# Shaping an antibody against the Arabidopsis CPSF30 YTH domain

The target is the YTH domain of the 30-kDa cleavage and polyadenylation specificity factor 30 from Arabidopsis thaliana.

Target sequence: NRYFVVKSNNRENFELSVQQGVWATQRSNEAKLNEAFDSVENVILIFSVNRTRHFQGCAKMTSRIGGYIGGGNWKHEHGTAQYGRNFSVKWLKLCELSFHKTRNLRNPYNENLPVKISRDCQELEPSVGEQLASLL

Starting antibody Fv, with VH and VL each numbered sequentially: VH: QVQLVQSGAEVKKPGASVKVSCKASGYTFTDYNINWMRQAPGQGLEWMGWINTQFAIPTYADKFQGRVTFTLDTSISTAYMELSRLRSDDTAVYYCARNEYGRFWLDYWGQGTLVTVSS VL: DVVMTQSPLSLPVTLGQPASISCRSSQSLVNNNGYNLLHWYLQKPGQSPQLLIYLASKRFSGVPDRFSGSGSGTDFTLKISRVEAEDVGVYYCMQSLQLPLTFGQGTKLEIK

A model of the two together, with the target as the first chain:
């Protein structure tokens, strides 16, 4: 398995993802997610809606970015980058996990900073990703 | 082979409720939304909403909000639509249909359930 | 809501002749991936609707190649190259770009 933290600019887009089984990231993140999708059986995305100080759940990536994927009428927040292309996801867990409960998890792939300090599409070291996913 | 089999026709009086079932087979039930549409006699199709089958999270079209409830029994791969406070203009054939998550076309439909509302 | 407008609403056709049905949306149906989220259904007499064309132009499994879809943005067309008796019924376009999902009014195809 490979694990990534993904950020949603707003709760509306998170809810759209749960309803439709789709996601989109910035175009600059597409290549690394596609590489991960091609390299392992399971790419797990751990979601946080910005400014909530919580993780809201996880989904499995189920297609490459750029396939026959519909939906994704995303709400764009003023001052943020445009969304790239859609890909499909299968949602696995929904929750509201406080960042406080993750305070002891640090990511070697991000200078050993706490997992709550993750930018969009930050990869987690696999054992840390598994531990974070188990808390959800 | 994919099948969606709906419950039989119903006759109801105004003010009553009706619950229509939609039993799925031939596929992984939790990989698809279940949509509900209706079609009044001689009229076109109207989307009533859908239910996310992974978490039983419904989305209702605004005109039905407050009168319709979607539920699931995943142990028997079955979705339900209940419409309350029935009026004569709710007389219609009600359809279920599925769409794969991330792919928003209704590829397989149930056979339809006629609901007749008359005094 | 996205309004879907079909024309014609009634389409008498001679057996073996071509048929063409138009569908227009009140806004563009193109998504982030460049696909048109416009789909066509046929409802044969006494039956439930069945999917014919998805993503404006792709034939669903088992659909004969005499059916084709085209168009982009707001204007879409379903064509039948040679109408057969089994093609009788009501054709609907549907958009799935945004909720609520909305259908056109339907086009009733009949053999004259």
């Amino acid at each position: 398995n490979r694990y990534f933290v993904v950020k949603s600019n707003n709760r509306e887009n998170f809810e759209l993802s749960v309803q439709q089984g789709v996601w989109a990231t910035q175009r600059s993140n597409e290549a690394k997610l596609n590489e991960a999708f091609d390299s392992v059986e399971n790419v797990i995305l751990i979601f946080s809606v910005n400014r909530t100080r919580h993780f809201q759940g996880c989904a499995k990536m189920t297609s490459r970015i750029g396939g026959y994927i519909g939906g994704g009428n995303w709400k764009h927040e003023h001052g943020t980058a445009q969304y790239g292309r859609n890909f499909s996801v299968k949602w696995l867990k929904l929750c509201e996990l406080s960042f406080h409960k993750t305070r002891n998890l640090r990511n070697p792939y991000n200078e050993n900073l706490p997992v709550k300090i993750s930018r969009d599409c930050q990869e987690l070291e696999p054992s840390v990703g598994e531990q974070l996913a188990s808390l959800l | 082979q994919v099948q969606l089999v709906q419950s039989g026709a119903e006759v109801k009086k105004p003010g009553a409720s009706v619950k229509v079932s939609c039993k799925a087979s031939g596929y992984t039930f939790t990989d698809y939304n279940i949509n509900w549409m209706r079609q009044a006699p001689g009229q076109g199709l109207e989307w009533m909403g859908w239910i996310n089958t992974q978490f039983a999270i419904p989305t209702y079209a605004d005109k039905f909000q407050g009168r319709v409830t979607f539920t699931l029994d995943t142990s028997i791969s079955t979705a339900y639509m209940e419409l309350s406070r029935l009026r004569s203009d709710d007389t219609a054939v009600y359809y279920c249909a599925r769409n794969e998550y991330g792919r928003f076309w209704l590829d397989y439909w149930g056979q339809g359930t006629l609901v007749t509302v008359s005094s | 809501d996205v309004v879907m407008t079909q024309s014609p609403l009634s389409l008498p056709v001679t057996l073996g002749q071509p048929a063409s049905i138009s569908c227009r949306s009140s806004q563009s149906l193109v998504n982030n991936n460049g696909y048109n989220l416009l789909h066509w259904y046929l409802q044969k007499p006494g039956q439930s609707p069945q999917l014919l064309i998805y993503l404006a132009s792709k034939r669903f499994s088992g659909v004969p190649d005499r059916f084709s879809g085209s168009g982009s943005g707001t204007d879409f067309t379903l064509k039948i190259s040679r109408v057969e008796a089994e093609d009788v019924g009501v054709y609907y376009c549907m958009q799935s770009l945004q909720l609520p999902l909305t259908f056109g009014q339907g086009t009733k195809l009949e053999i004259k």

All structures and binding outcomes here are computational predictions, and none has been measured.

## 1. What do VH p.Tyr101Phe and p.Gly102Ala do together?

Result: The pair is predicted to improve binding slightly, making this candidate the current lead.

In CDR-H3, VH Ala102 keeps glycine's backbone hydrogen bonds with target Gln20 and Gly70, and its added methyl brings contact with target Ile69 and Ser88. VH Tyr101 rests against target Gln20, whereas phenylalanine only grazes Gln20 and Gly21. Filling a small space with alanine may explain the gain, though neither change is tested alone.

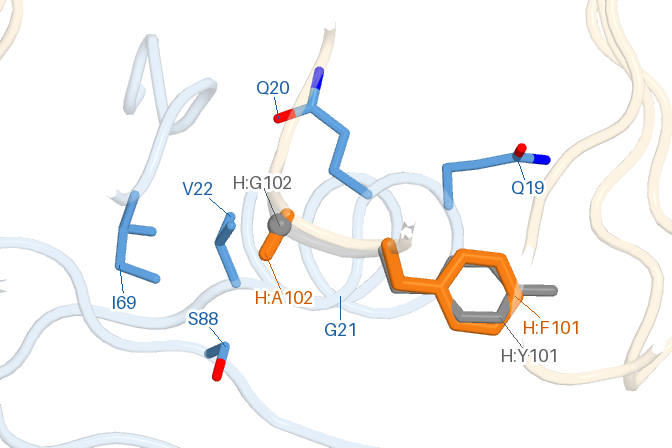
VH p.Gly102Ala and p.Tyr101Phe, with old side chains gray, new ones orange, and target residues, including Gln20, Ile69 and Ser88, blue. Only one of the repeated predictions is pictured each time, with dashes for its possible hydrogen bonds; some don't hold up in repeat predictions, and the text doesn't count them.

## 2. How does VH p.Phe101Tyr fare with VL p.Tyr35Lys and p.Gln98Ser?

Result: Predicted binding is about the same, so the current lead stays.

The restored VH Tyr101 brushes target Gln20 and Gly21, as phenylalanine does. In CDR-L1, VL Lys35 keeps tyrosine's contact with target Tyr68 but loses Gly67. In CDR-L3, the shorter VL Ser98 gives up a hydrogen bond to target Asn73. These losses appear tolerable in combination.

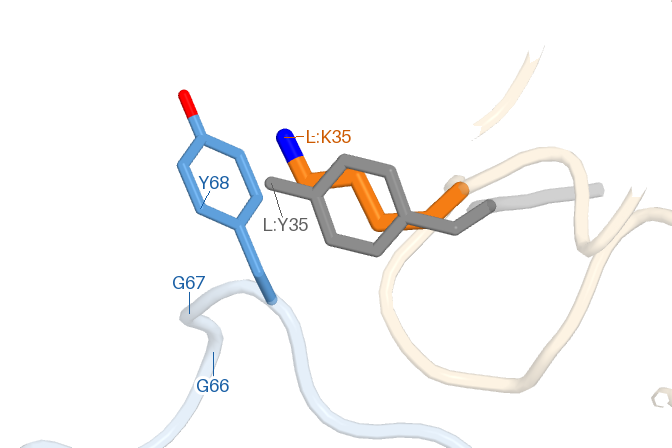
VL p.Tyr35Lys beside target Gly66, Gly67 and Tyr68.

## 3. What happens with VH p.Ile57Leu and VL p.Lys58Asn?

Result: This candidate is predicted to bind about as well as the current lead and is set aside.

In CDR-H2, VH residue 57 trades packing against target Gln19 for a hydrogen bond through its own backbone. In CDR-L2, VL Asn58 loses lysine's hydrogen bond and close contact with target Tyr68. VH Arg103 gains a bond to that tyrosine's backbone, which may compensate.

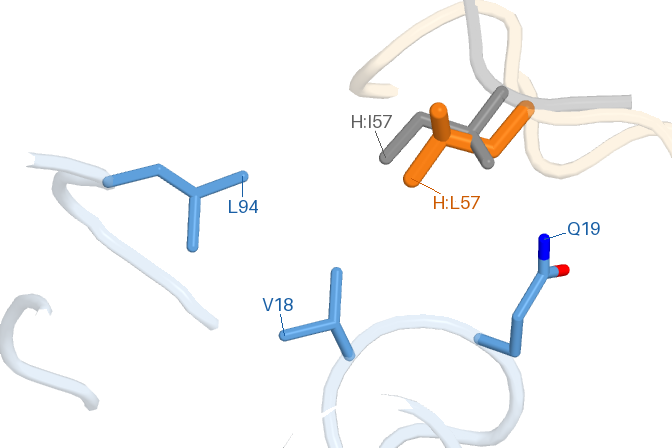
VH p.Ile57Leu with target Val18, Gln19 and Leu94.

## 4. What is the effect of VL p.Leu37Phe?

Result: Predicted binding hardly moves, and leucine stays.

Either side chain at this CDR-L1 position lies against target Gly70, so the larger ring finds no new partner. Elsewhere, gains and losses seem to balance: VL Asn32 gains a hydrogen bond to target Asn86, for example, while VH Asp31 loses its salt bridge with target Lys90.

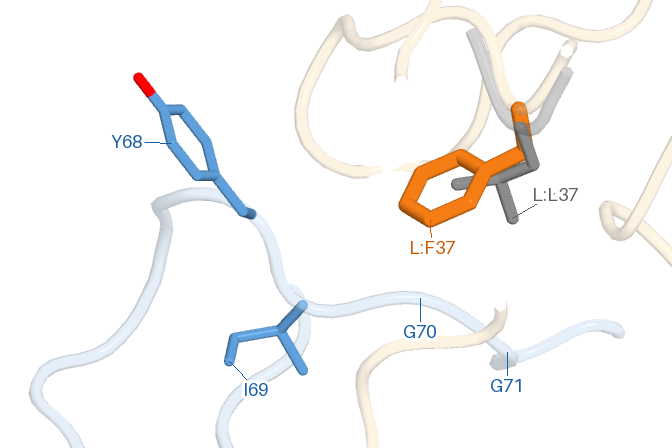
VL p.Leu37Phe alongside the target loop from Tyr68 to Gly71.

## 5. What does VL p.Gln98Ser do alone?

Result: It leaves predicted binding essentially unchanged and is not kept.

VL Gln98 hydrogen-bonds to target Asn73, while serine simply sits against it. Together with candidate 2, this suggests the bond is worth little, perhaps because water can satisfy the same polar groups.

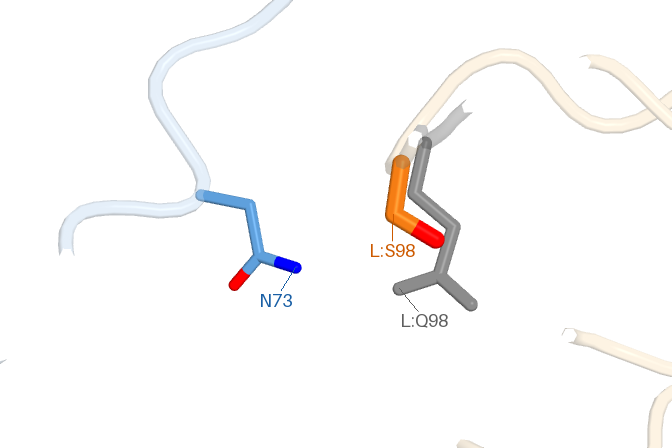
VL p.Gln98Ser next to target Asn73.

## 6. How do VH p.Thr59Asn and p.Phe104Tyr combine?

Result: The candidate is a comparable predicted binder, and the current lead stands.

In CDR-H2, VH Asn59 keeps threonine's hydrogen bond to target Gln19 and adds packing. In CDR-H3, VH Tyr104 retains the ring contacts with target Gln20, Gly70 and Gly71, reaches Val22, and hydrogen-bonds to Gln20. However, the VH Asp31 salt bridge and the VL Lys58 hydrogen bond disappear, possibly offsetting these additions.

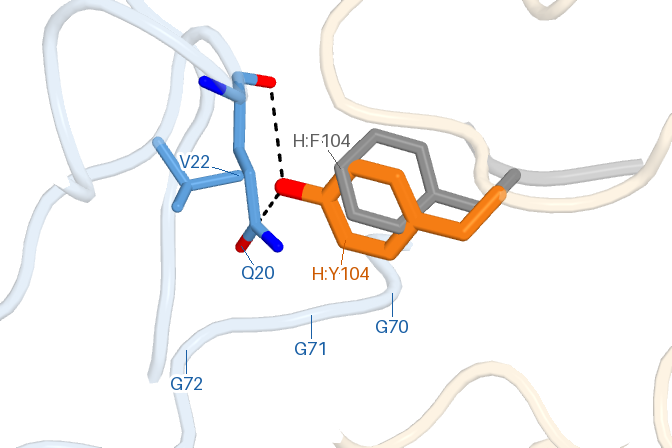
VH p.Phe104Tyr among target Gln20, Val22 and Gly70 to Gly72.

## 7. What follows from VL p.Asn33Leu?

Result: This change is predicted to impair binding severely and is discarded.

In CDR-L1, VL Asn33 hydrogen-bonds to the backbone of target Gly67 and Asn86 while nestling against Gly66, Arg85 and Asn86. Leucine is similar in size, but its side chain cannot form hydrogen bonds, a likely reason for the drop. The candidate cannot be placed reliably on the target, so its new contacts are unknown.

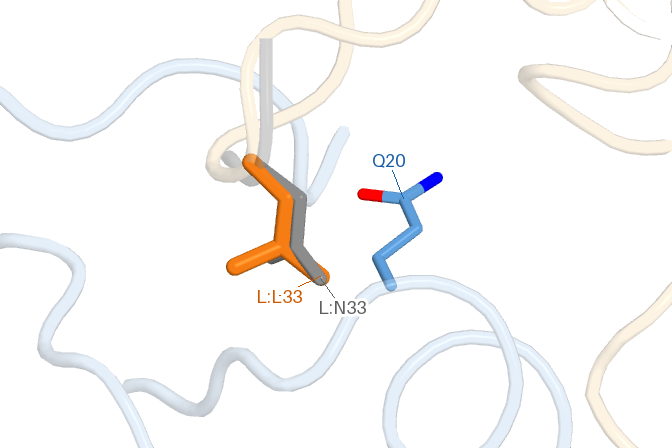
VL p.Asn33Leu and target Gln20, with the old binder overlaid on the new pose.

## 8. How does VH p.Phe55Val fare?

Result: The candidate is a poorer predicted binder, so phenylalanine stays.

From CDR-H2, VH Phe55 spans the target strand residues Trp91 and Leu94, whereas valine reaches only Leu94. Hydrophobicity alone seems insufficient here without the ring's reach. VH Asp31 and Thr59 also lose their polar links to target Lys90 and Gln19, which may contribute.

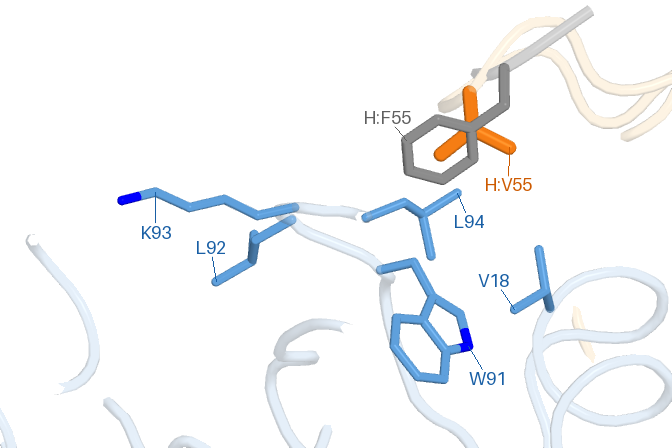
VH p.Phe55Val facing target Val18 and Trp91 to Leu94.

## 9. What do VH p.Arg103Phe and p.Trp105Leu do?

Result: The candidate is predicted to bind slightly worse, and neither change is kept.

In CDR-H3, VH Phe103 settles against target Tyr68, which arginine only skims, while VH Leu105 loses tryptophan's faint contact with it. Between them, VH Phe104 loses its packing against target Gly70 and Gly71. Disturbing this neighbor may cost more than the new ring contact earns.

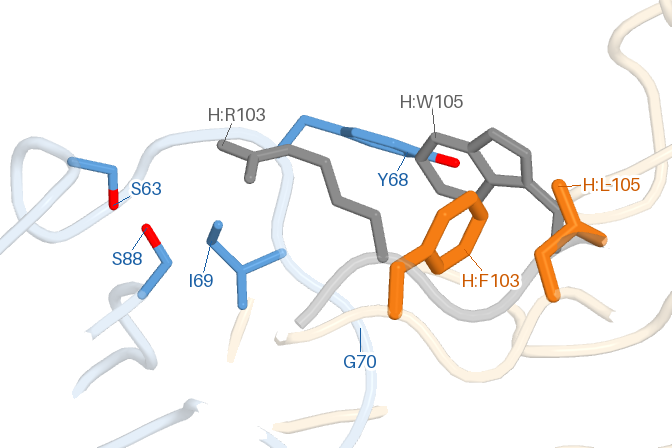
VH p.Arg103Phe and p.Trp105Leu near target Tyr68, Ile69 and Gly70.

## 10. What happens when VL p.Tyr35Lys joins VL p.Leu97Ile?

Result: Predicted binding holds level, leaving the current lead in place.

VL Lys35 again keeps contact with target Tyr68 and loses Gly67, suggesting that its long chain can partly stand in for the ring. In CDR-L3, VL Leu97 only brushes target Asn73, so little seems forfeited when isoleucine makes no lasting contact.

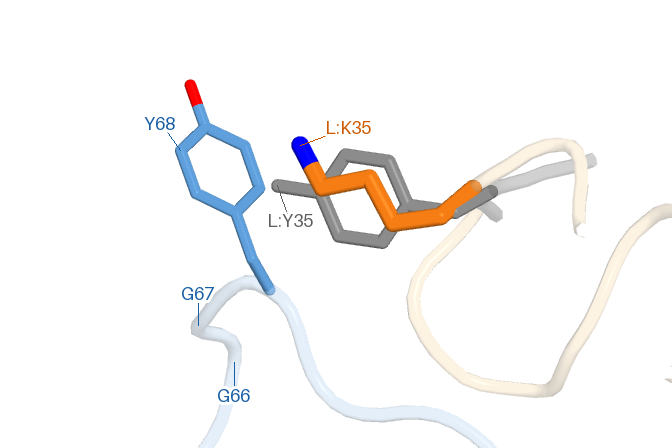
VL p.Tyr35Lys at the target loop from Gly66 to Tyr68.

## 11. How do VH p.Asn52Ile, p.Gln54Tyr and p.Pro58Gln play out?

Result: This is a far poorer predicted binder, and all three changes are dropped.

In CDR-H2, VH Asn52 and Gln54 hydrogen-bond to the backbone of target Val18 and Trp91, respectively. Isoleucine offers only packing against target Val18 and Gln19, and tyrosine merely grazes Trp91 and Leu92. VH Gln58 loses proline's light touch on target Gln19, along with its rigidity. Lost hydrogen bonding is a plausible cause, but the individual effects cannot be separated.

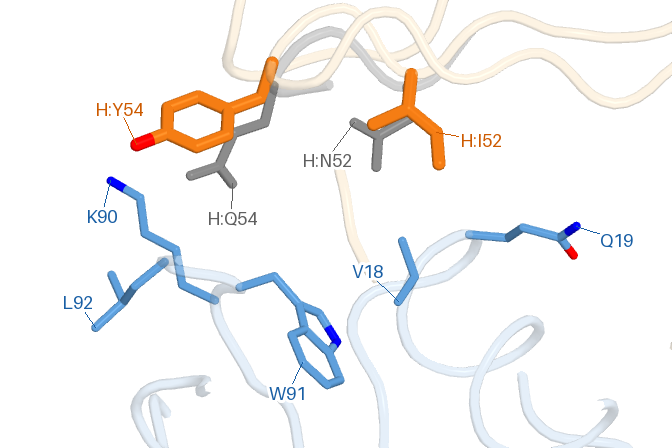
VH p.Asn52Ile and p.Gln54Tyr with target Val18, Gln19 and Lys90 to Leu92.

## 12. What is the effect of VL p.Tyr35Asn?

Result: The candidate is predicted to bind slightly better and becomes the current lead.

VL Tyr35 lies against target Gly67 and Tyr68. Asparagine keeps the Tyr68 contact and adds hydrogen bonds to the backbone of target Gly67 and Ile69, while nearby VL Asn33 gains one to target Gly66. A glycine-rich loop leaves its backbone accessible, which probably suits a compact amide.

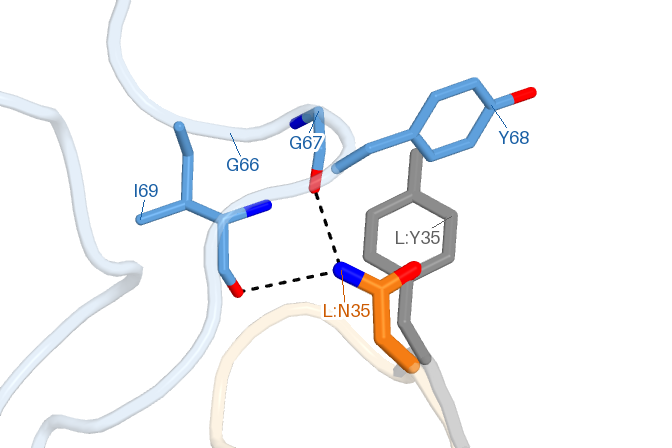
VL p.Tyr35Asn beside target Gly66, Gly67, Tyr68 and Ile69.

## 13. What does VH p.Ile57Leu do alone?

Result: It makes no clear difference to predicted binding, so isoleucine remains.

Moving the side chain's branch point removes the packing against target Gln19 and leaves only a glancing contact with Val18. As in candidate 3, that packing appears dispensable.

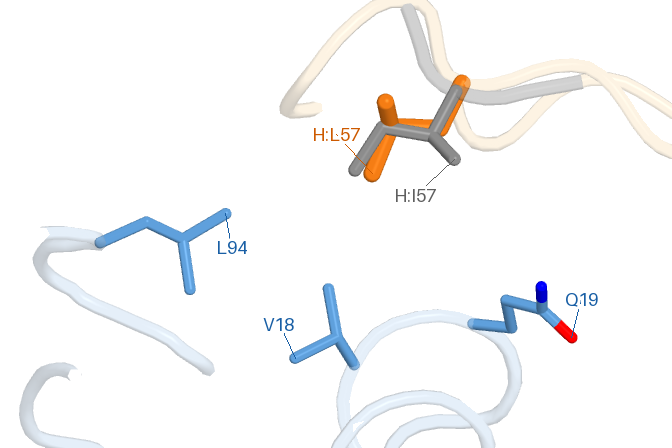
VH p.Ile57Leu near target Val18, Gln19 and Leu94.

## 14. What about VH p.Ile57Asn?

Result: The candidate is predicted to bind much like the current lead and is not adopted.

Asparagine also gives up isoleucine's contact with target Gln19 and just brushes Val18. With both polar and hydrophobic replacements tolerated, this position looks permissive. VH Gln54 also loses its hydrogen bond to target Trp91 without an evident penalty.

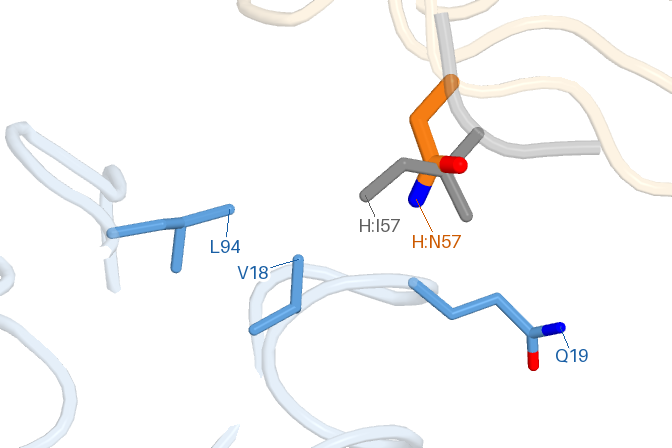
VH p.Ile57Asn near target Val18, Gln19 and Leu94.

## 15. How do VH p.Asn33Tyr and p.Phe104Leu fare with VL p.Lys58Met?

Result: Together they leave predicted binding about the same, and the current lead stays.

In CDR-H1, VH Asn33 scarcely reaches target Gln19. Tyrosine presses against target Gln19 and Gln20 and hydrogen-bonds to the backbone from Val18 to Gln20. Meanwhile, VH Leu104 keeps target Gly70 but loses Gln20 and Gly71, and VL Met58 touches target Tyr68 without lysine's hydrogen bond. The gains and losses may cancel.

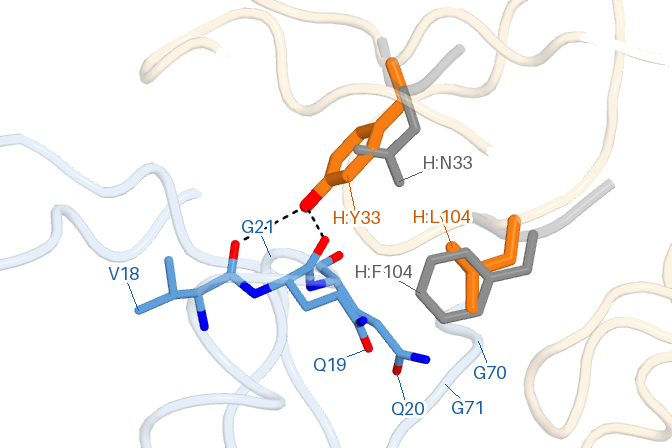
VH p.Asn33Tyr and p.Phe104Leu with target Val18 to Gly21, Gly70 and Gly71.

## 16. What does VH p.Asn33Ile do with VL p.Leu97Ile and p.Leu101Tyr?

Result: This candidate is a better predicted binder, and all three changes enter the current lead.

Their direct contacts do not explain why. Before and after, VH residue 33 only grazes target Gln19, VL residue 97 only grazes target Asn73, and VL residue 101, in CDR-L3, has no stable target contact. VH Phe101 now sits more closely against target Gln20 and Gly21, so the changes may act indirectly by positioning CDR-H3.

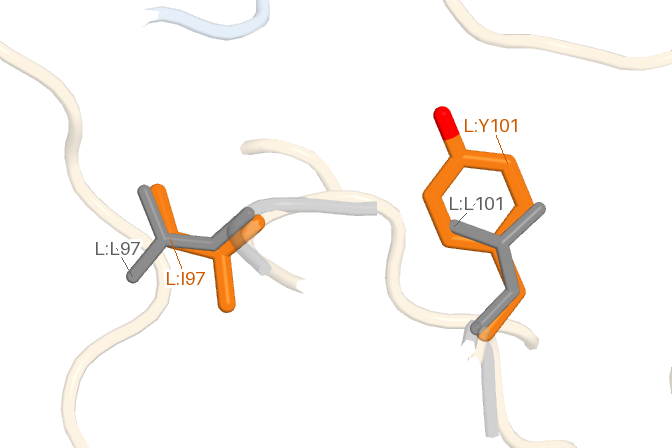
VL p.Leu97Ile and p.Leu101Tyr, with no target residue close enough to draw.

## 17. What follows from VH p.Gln54Phe?

Result: Predicted binding is little changed, and glutamine is retained.

In the current lead, VH Gln54 has already lost its hydrogen bond and only skims target Lys90 and Trp91. Phenylalanine is similarly loose beside target Trp91 and Leu92. Being near hydrophobic residues is apparently not enough for a ring to help.

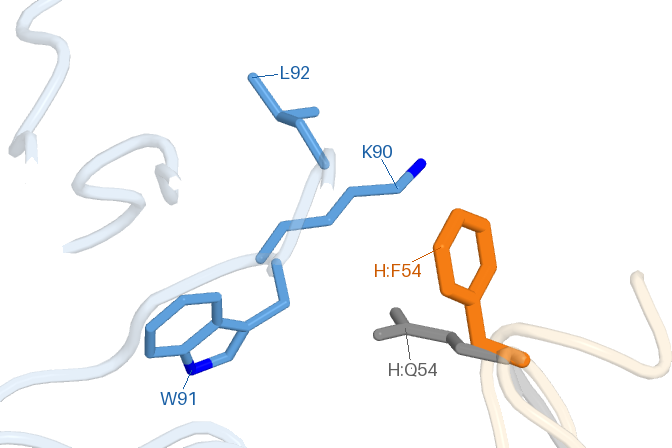
VH p.Gln54Phe beside target Lys90, Trp91 and Leu92.

## 18. How do VH p.Arg103Tyr and VL p.Ile97Tyr combine?

Result: The candidate is predicted to bind about equally well, so neither change is carried forward.

Both tyrosines turn faint contacts into closer ones. VH Tyr103 rests against target Tyr68 and Ile69, and VL Tyr97 meets target Asn73 with packing and hydrogen bonds. These richer contacts leave the flat outcome unexplained.

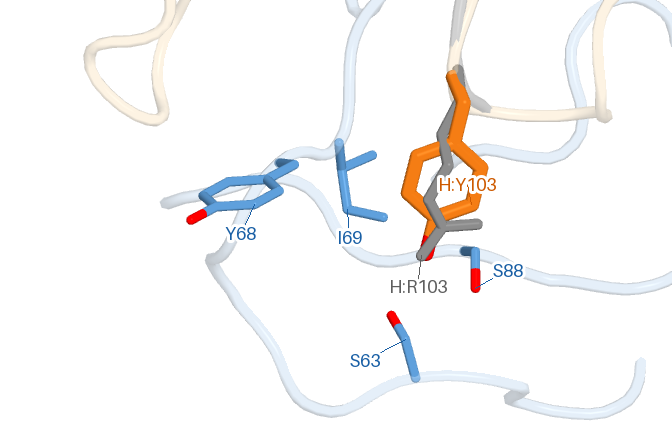
VH p.Arg103Tyr among target Ser63, Tyr68, Ile69 and Ser88.

## 19. What do VH p.Ile33Asn and p.Phe101Tyr do with VL p.Asn35Lys?

Result: The combination is predicted to impair binding, and the current lead is kept.

VH Asn33 gains a hydrogen bond to the backbone of target Gln19, but VH Tyr101 loses phenylalanine's close fit against target Gln20 and Gly21. VL Lys35 still touches target Tyr68 but lacks asparagine's bonds to the Gly67 and Ile69 backbone. Tyrosine has no such bonds to lose, which may be why lysine is tolerated in candidates 2 and 10, though no single change can be blamed here.

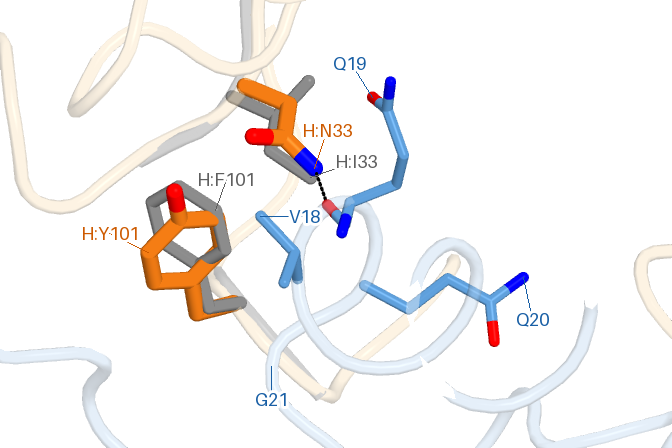
VH p.Phe101Tyr and p.Ile33Asn alongside target Val18 to Gly21.

## What this target wants from a binder

Candidate 16 is the best overall and is predicted to bind far better than the starting design, with a confidently modelled interface. It carries VH p.Asn33Ile, p.Tyr101Phe and p.Gly102Ala, plus VL p.Tyr35Asn, p.Leu97Ile and p.Leu101Tyr.

Final sequence: VH: QVQLVQSGAEVKKPGASVKVSCKASGYTFTDYIINWMRQAPGQGLEWMGWINTQFAIPTYADKFQGRVTFTLDTSISTAYMELSRLRSDDTAVYYCARNEFARFWLDYWGQGTLVTVSS VL: DVVMTQSPLSLPVTLGQPASISCRSSQSLVNNNGNNLLHWYLQKPGQSPQLLIYLASKRFSGVPDRFSGSGSGTDFTLKISRVEAEDVGVYYCMQSIQLPYTFGQGTKLEIK

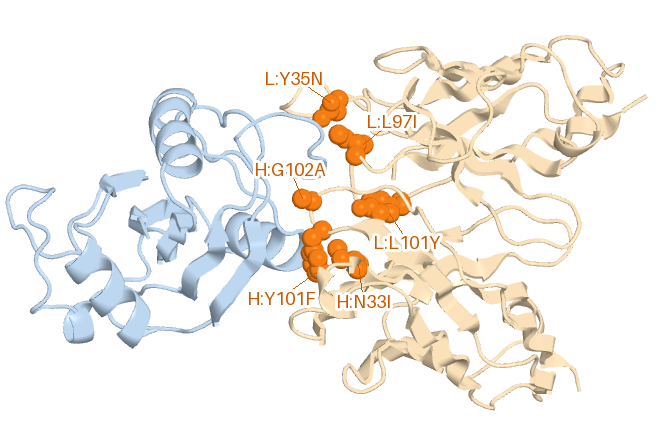
The whole final complex, with the target pale blue, the binder pale orange, and side chains that differ from the start as orange spheres.

The predictions favor compact amides that hydrogen-bond to the target's backbone. VL Asn31, Asn32, Asn33 and Asn35 do this along the target loops at Gly66 to Ile69 and Gly84 to Asn86, and VH Asn52 does it at target Val18 and Gln19.

They also favor well-placed rings, most clearly VH Phe55 against target Val18, Trp91 and Leu94. In CDR-H3, VH Phe101 and Phe104 cover target Gln20 and nearby glycines, while the small VH Ala102 bonds backbone to backbone with target Gln20 and Gly70. VH Ile33 with VL Ile97 and Tyr101 is favored as a set, despite little direct contact.

The predictions argue against leucine at VL 33, shrinking VH Phe55 to valine, and the combined replacement of VH Asn52, Gln54 and Pro58. VH 57 and VL 37 and 98 tolerate the alternatives tried, and extra aromatic bulk at VH 54 or 103 brings no predicted gain. The favored binder keeps its hydrogen bonds to the target's backbone and preserves the rings that already fit.